Scientist: The target is the nucleotide exchange factor GrpE from Verrucomicrobiaceae: MQQLRTLRASFEDILAQHGVTEFKVRPDTEVDIALRQRIAVVENRSGTGKTRVTECYRPGYLYAPGDGREIVLRKVEVKTSSE

The starting binder is a nanobody, numbered sequentially along its chain: QVQLVESGGGPVEAGGSLRLSCAASGRTSDILTMAWFRQAPGKEREFLSVLFRGGPSASIADSVKGRFTMSRDPAKITVYLQMNGLKPEDTAVYYCAAAVQIYYPSYYSPDLYDDWGQGTQVTVSS

A model of the two together, with the target as the first chain:
């Protein structure tokens, strides 16, 4: 188990060195147009209020190659509620 | 908890150079990213540059591209901002910030960063 943790940490460092990092969304974040482009909703509880993230189910990945671009390689999987 | 201390600011003539330092201490092993921001009087904090753990600069703001360079000391949890060709509009308080996780909206938002230094003043005169 310790060897797997060391390998994972090294792999994460290599990814970050090339501009690839995981990202998350905090609970209670309101879903606006910009956030909609970065998430995949796996469950939504409908209501009459504003849509908010309730749970970050699986982190996403961003690619930032250092030229000012930010590219979503994998959307964050979230649960939401508008209740 | 991470403590950040900026240094290296001060008065400088236009066209001159400064190198800012930010030393991190405390629970530094979890730091994922460190960034430089600045704030001129009456303005919001402006993103300047960011470094991820283990990698080169992920981004630098267009307003300072070609003049400012962010780097780190691999032996210490210390990042630097090399500032060349300084202009009076670069006058601001410069802040170092650290985060252990990237959250929406992203690394160029002040809201990502949980830990901030006290800032160091840079004053550029003509």

Colleague: All structures and binding outcomes here come from computation, not measurement.

Scientist: Would R53H+Y104Q be worth keeping in the binder?

Colleague: No, predicted binding declines sharply. In the starting design, our reference, Arg53 in CDR2 forms a salt bridge with target Asp13. Tyr104 in CDR3 pairs backbones with target Lys24, hydrogen-bonds to Asp32 and packs against Thr29, Ala34, Leu35 and Arg38. The mutant has no reliable pose, but glutamine plausibly cannot replace that broad ring.

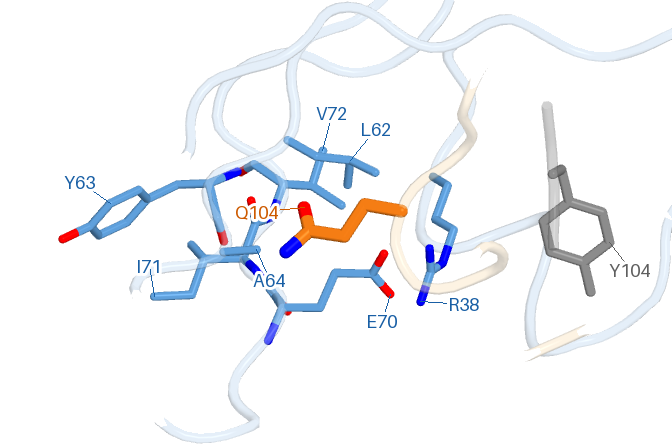
Y104Q overlaid on the reference pose near target Arg38, Leu62 and Glu70, with the old side chain gray, the new one orange and target residues blue. Dashes in these pictures mark polar contacts in a single prediction; only those that persist from model to model count as bonds in the text.

Scientist: Does F52T+R53K+S106I weaken or strengthen the grip?

Colleague: It is predicted to weaken it. In the reference, binder Phe52 rests on target Thr21 and Ser106 hydrogen-bonds to target Glu70. Lysine keeps the charge at 53, but threonine offers less surface and isoleucine has no hydroxyl. With no dependable pose, the cause stays open.

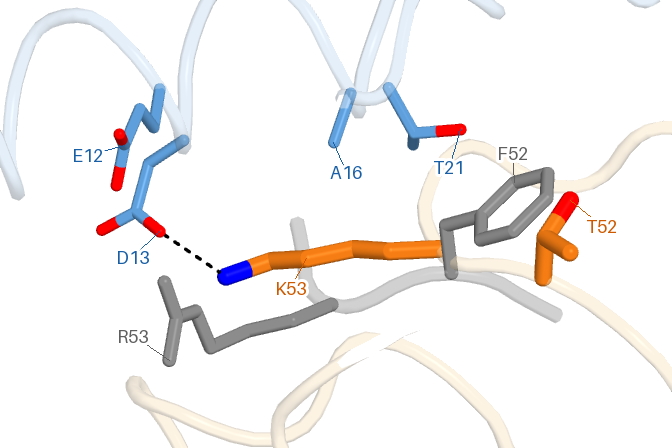
R53K and F52T with target Asp13, Ala16 and Thr21.

Scientist: Is F52D+P56L+Y104E affinity-enhancing, affinity-reducing or neutral?

Colleague: Strongly affinity-reducing in the prediction, with no settled pose. Binder Pro56 only grazes target Gln17, whereas Phe52 and Tyr104 both pack against the target. Replacing those rings with carboxylates probably sacrifices packing and adds charges that are costly to bury.

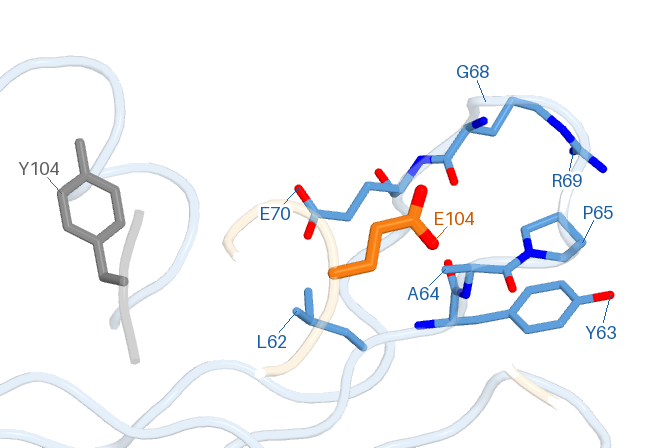
Y104E overlaid on the reference pose near target Leu62, Ala64 and Glu70.

Scientist: Would F52P+G54F+Q101L make the binder better?

Colleague: Probably not; it looks worse and cannot be placed with confidence. In the reference, binder Gly54 skims target Gln17 and Gln101 lies against target Lys24. Proline removes the ring on target Thr21 and, along with the loss of glycine, may distort CDR2.

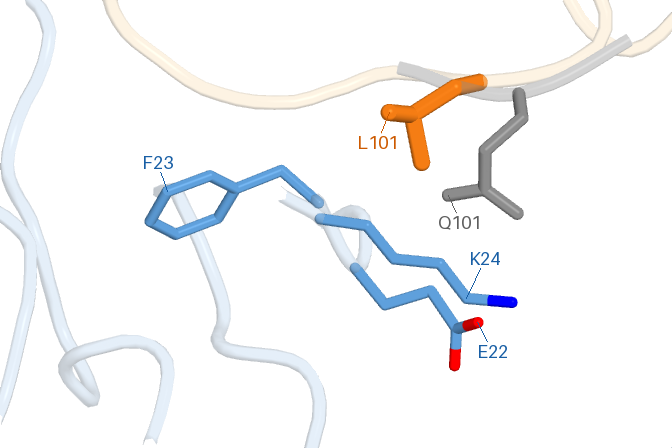
Q101L overlaid on the reference pose beside target Glu22, Phe23 and Lys24.

Scientist: Does R53L+G55D weaken or strengthen the association?

Colleague: It weakens it greatly in the model, leaving no trustworthy pose. Leucine cannot form the salt bridge to target Asp13. Binder Gly55 sits lightly against target Ala16 and Gln17, where aspartate might crowd the helix. Either swap could be responsible.

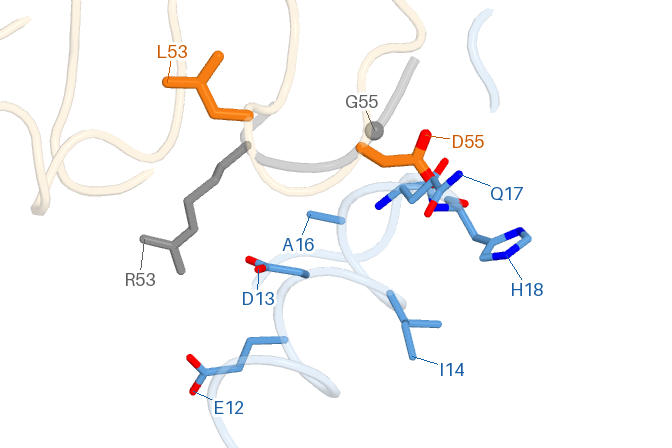
G55D and R53L overlaid on the reference pose near target Asp13, Ala16 and Gln17.

Scientist: If R53S+L112G were adopted, would it be worth keeping?

Colleague: Yes, predicted binding improves, and this becomes the reference. Binder Ser53 gives up the salt bridge and just brushes target Ala16. In CDR3, Leu112 had no stable contact, and Gly112 only grazes target Arg26. Binder Ile102 also loses its packing on target Phe23. These contacts don't explain the gain, but they show that the salt bridge is dispensable.

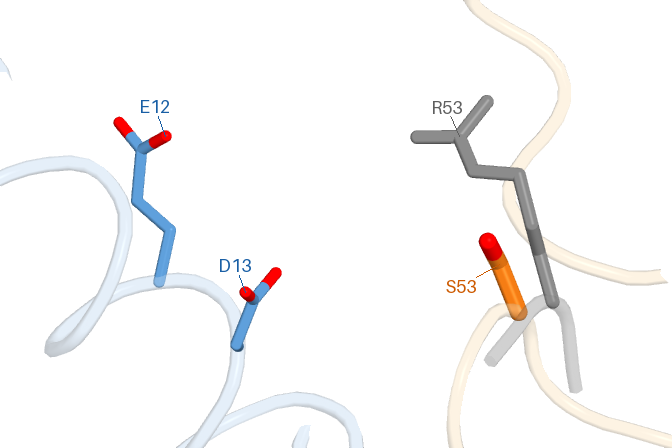
R53S with target Glu12 and Asp13.

Scientist: What does S53Y+Q101R+I102V do to the grip?

Colleague: The prediction is a far weaker grip, with no reliable pose. Binder Ile102 pairs backbones with target Glu22 and Lys24, which valine could in principle also do. Arginine at 101, though, puts positive charge beside target Lys24, and tyrosine adds bulk near target Ala16. Repulsion and crowding are both plausible.

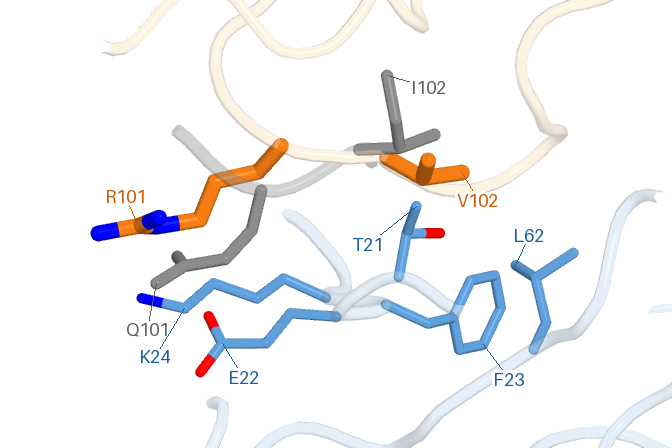
I102V and Q101R with target Thr21, Glu22, Phe23 and Lys24.

Scientist: How would you classify L32M+Y107P+D111N?

Colleague: As affinity-enhancing in the prediction, so it is the new reference. Binder position 32, in CDR1, has no steady contact either way. Pro107 packs on target Ala64 as tyrosine did, and Asn111 keeps the backbone hydrogen bond to target Arg26. Binder Tyr104 leaves target Ala34, but Tyr108 now packs on Ala64 and hydrogen-bonds to the target backbone there and at Gly66. That repositioning may account for the gain.

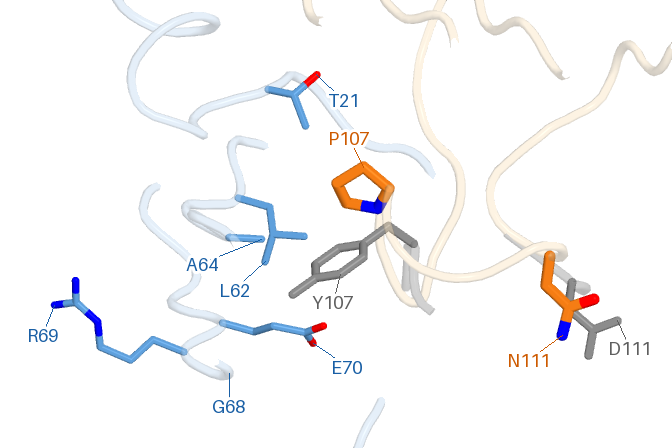
Y107P and D111N with target Leu62, Ala64 and Glu70.

Scientist: Would F52L+Q101L+N111D improve the binder?

Colleague: Probably not; predicted binding is worse. Binder Leu52 keeps target Ala16 but trades Thr21 for Gly19. Leu101 packs on target Glu22 and Lys24, without glutamine's hydrogen bond to Glu22. Asp111 retains its backbone bond. Binder Ser106 and Tyr108 gain packing on target Glu70, apparently too little to compensate.

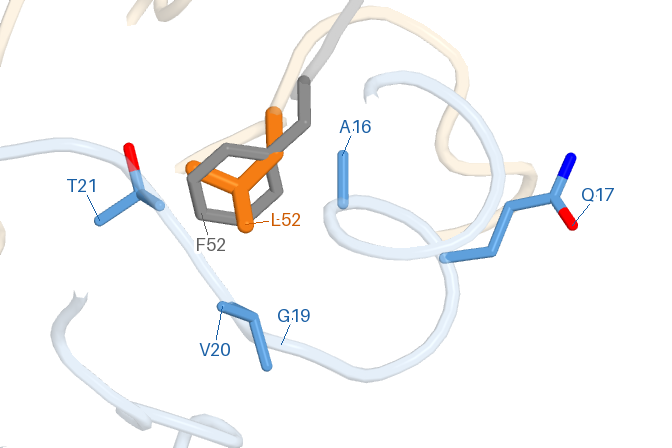
F52L with target Ala16, Gly19 and Thr21.

Scientist: Is the association stronger or weaker with T33D+S53A+Y103H?

Colleague: Much weaker, by prediction, and the pose is uncertain. Binder Thr33 and Ser53 make only glancing contact with target Thr21 and Asp13, while Tyr103 lies across target Lys24, Val25 and Arg26. The smaller, more polar histidine may cover that stretch poorly, though the other swaps could contribute.

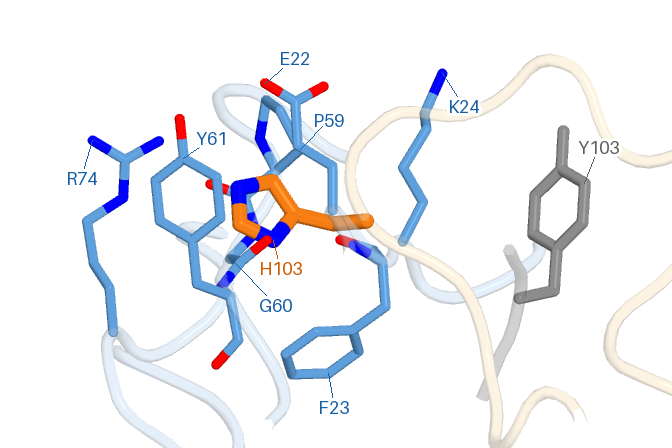
Y103H overlaid on the reference pose near target Glu22, Phe23 and Lys24.

Scientist: Is N111D+D114S worth adopting?

Colleague: Not especially; predicted binding barely changes, so the reference stays. Binder position 111 bonds to target Arg26 through its backbone with either side chain. Ser114 loses aspartate's salt bridge to that arginine. New packing of binder Ser59, Gln101 and Pro107 on target Gly66, Glu22 and Leu62, respectively, may offset the loss, or the bridge may simply be worth little.

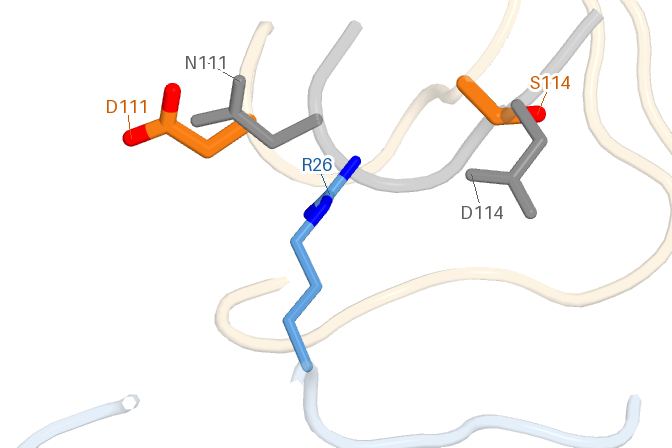
N111D and D114S with target Arg26.

Scientist: Does Y103P+Y104R+Y108F loosen or tighten the grip?

Colleague: It is expected to loosen it severely, and no convincing pose emerges. Proline removes the ring at binder 103 and could bend the backbone where it pairs with target Lys24. Arginine at 104 brings like charge toward target Arg38. Phenylalanine at 108 lacks the hydroxyl to bond to the target backbone at Ala64 and Gly66.

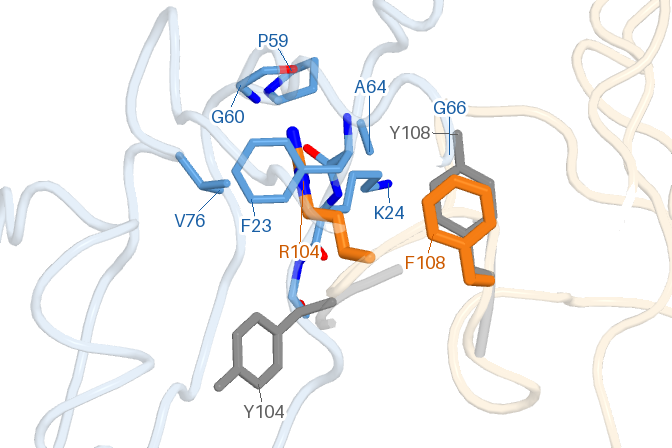
Y108F and Y104R overlaid on the reference pose near target Lys24, Ala64 and Gly66.

Scientist: Where does P56F+Y103L+G112Q fall: enhancing, reducing or neutral?

Colleague: It greatly reduces predicted affinity, without a credible pose. In the reference, binder Pro56 packs on target Gln17 and Gly112 skims target Arg26, and both are replaced by larger residues. Leucine at 103 is hydrophobic but lacks tyrosine's flat face, which may matter along target Lys24 to Arg26.

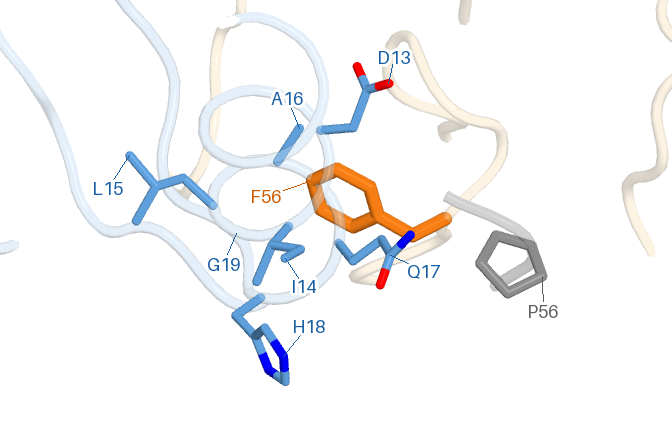
P56F overlaid on the reference pose near target Asp13, Ala16 and Gln17.

Scientist: Would Q101E+P107Y+N111D make a better binder?

Colleague: Probably, yes; predicted binding improves and it becomes the reference. Binder Glu101 exchanges the hydrogen bond to target Glu22 for a salt bridge with Lys24. Tyr107, in place of proline on target Ala64, packs on Leu62 and Glu70 and hydrogen-bonds to the latter. Asp111 keeps its backbone bond.

The pose also shifts. Binder Phe52 leaves target Ala16 and gains Leu62, Pro56 reaches target Gly66, and Tyr104 meets target Phe23. The backbone bonds from binder Gly54 and Pro105 to target Gln17 and Arg38 disappear. The charge pairing is an appealing explanation, but it isn't isolated.

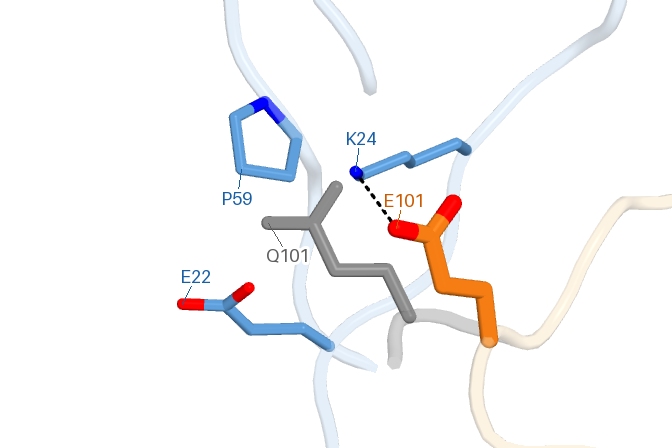
Q101E with target Glu22, Lys24 and Pro59.

Scientist: Does V100T+D114S weaken or strengthen the association?

Colleague: It strengthens it in the prediction, and this is now the reference. Neither CDR3 position has a steady target contact before or after, so the contacts don't explain it. An indirect effect on loop shape is possible.

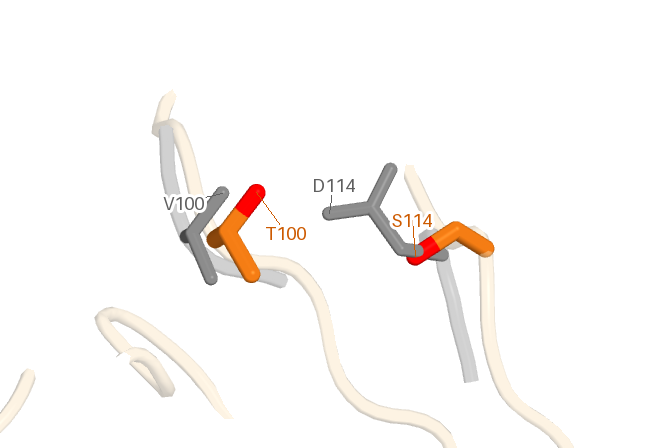
D114S and V100T, with no target residue close enough to be drawn.

Scientist: Would A58Y+Y103D+Y108K be worth keeping?

Colleague: No, predicted binding drops steeply and no pose is dependable. Binder Ala58 lies lightly against the target loop from Ala64 to Glu70, where tyrosine may not fit. Lysine replaces Tyr108, which hydrogen-bonds to target Glu70, and aspartate removes the ring at 103. Both charges look complementary to nearby target residues, so charge matching alone seems insufficient.

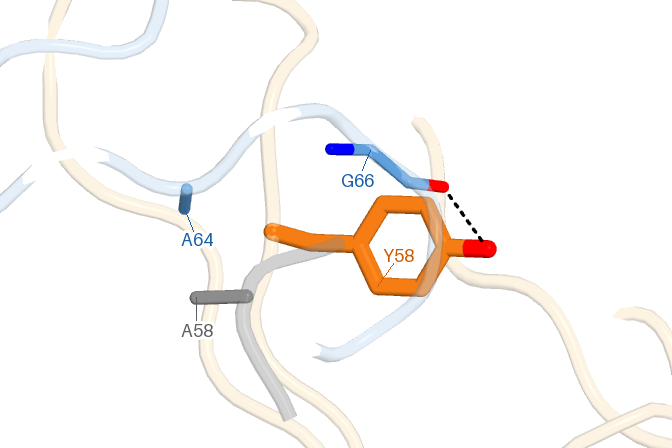
A58Y with target Ala64 and Gly66.

Scientist: What happens to the grip with P56S+S59A+S106T?

Colleague: It weakens greatly in the model. Binder Pro56 packed on target Gly66, Ser59 packed on Glu70 and Ser106 grazed Arg26, but none of their replacements holds a steady contact. The pose shifts, and although binder Glu101 gains packing on target Lys24, Tyr107 lets go of Glu70 and Tyr104 loses its hydrogen bond to Arg38. These modest swaps may disturb how the loops are seated.

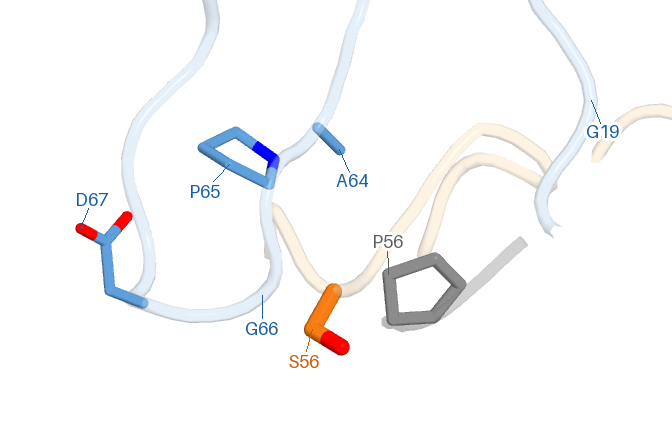
P56S with target Ala64, Pro65 and Gly66.

Scientist: Which design is best overall, and what does this target want?

Colleague: The reference reached with V100T+D114S is best. It carries L32M+R53S+V100T+Q101E+L112G+D114S, has a confidently modelled interface and is predicted to bind far better than the start.

Its sequence is: QVQLVESGGGPVEAGGSLRLSCAASGRTSDIMTMAWFRQAPGKEREFLSVLFSGGPSASIADSVKGRFTMSRDPAKITVYLQMNGLKPEDTAVYYCAAATEIYYPSYYSPDGYSDWGQGTQVTVSS

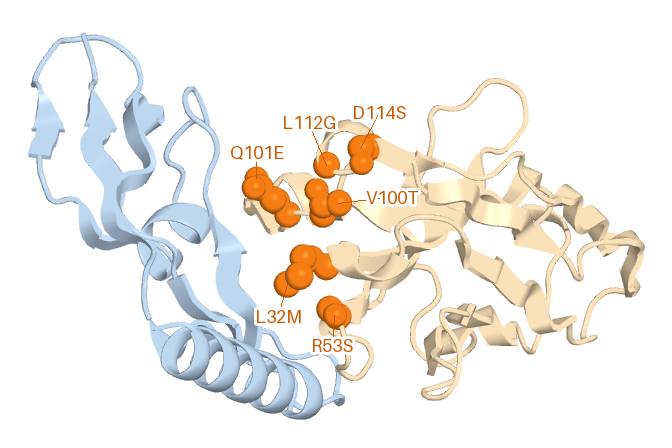
The whole final complex, with the target pale blue, the binder pale orange and side chains that differ from the start as orange spheres.

Colleague: The predictions favor a CDR3 laid along the target's Thr21 to Arg26 stretch. Binder Ile102 and Tyr104 pair backbones with Lys24, and Ile102 packs on Thr21 and Phe23. Tyrosine is favored at 103, covering target Lys24 to Arg26, and at 104, against target Phe23, Leu35 and Arg38. Glutamate at 101 complements target Lys24.

A second patch centres on target Leu62 and Glu70. Binder Tyr107 and Tyr108 hydrogen-bond to Glu70, though proline also works at 107 in an earlier pose. From CDR2, Phe52 covers target Thr21 and Leu62, Pro56 rests on Gly66, and Ser59 on Glu70. Serine suffices at binder 53, so a salt bridge to target Asp13 is unnecessary.

The predictions argue against replacing binder Phe52, Pro56, Tyr103, Tyr104 or Tyr108, against leucine or arginine at 101, and against adding bulk at 54, 55 or 58. Every such mutant fares worse, but each carries other swaps too, so the case for any single position remains an inference.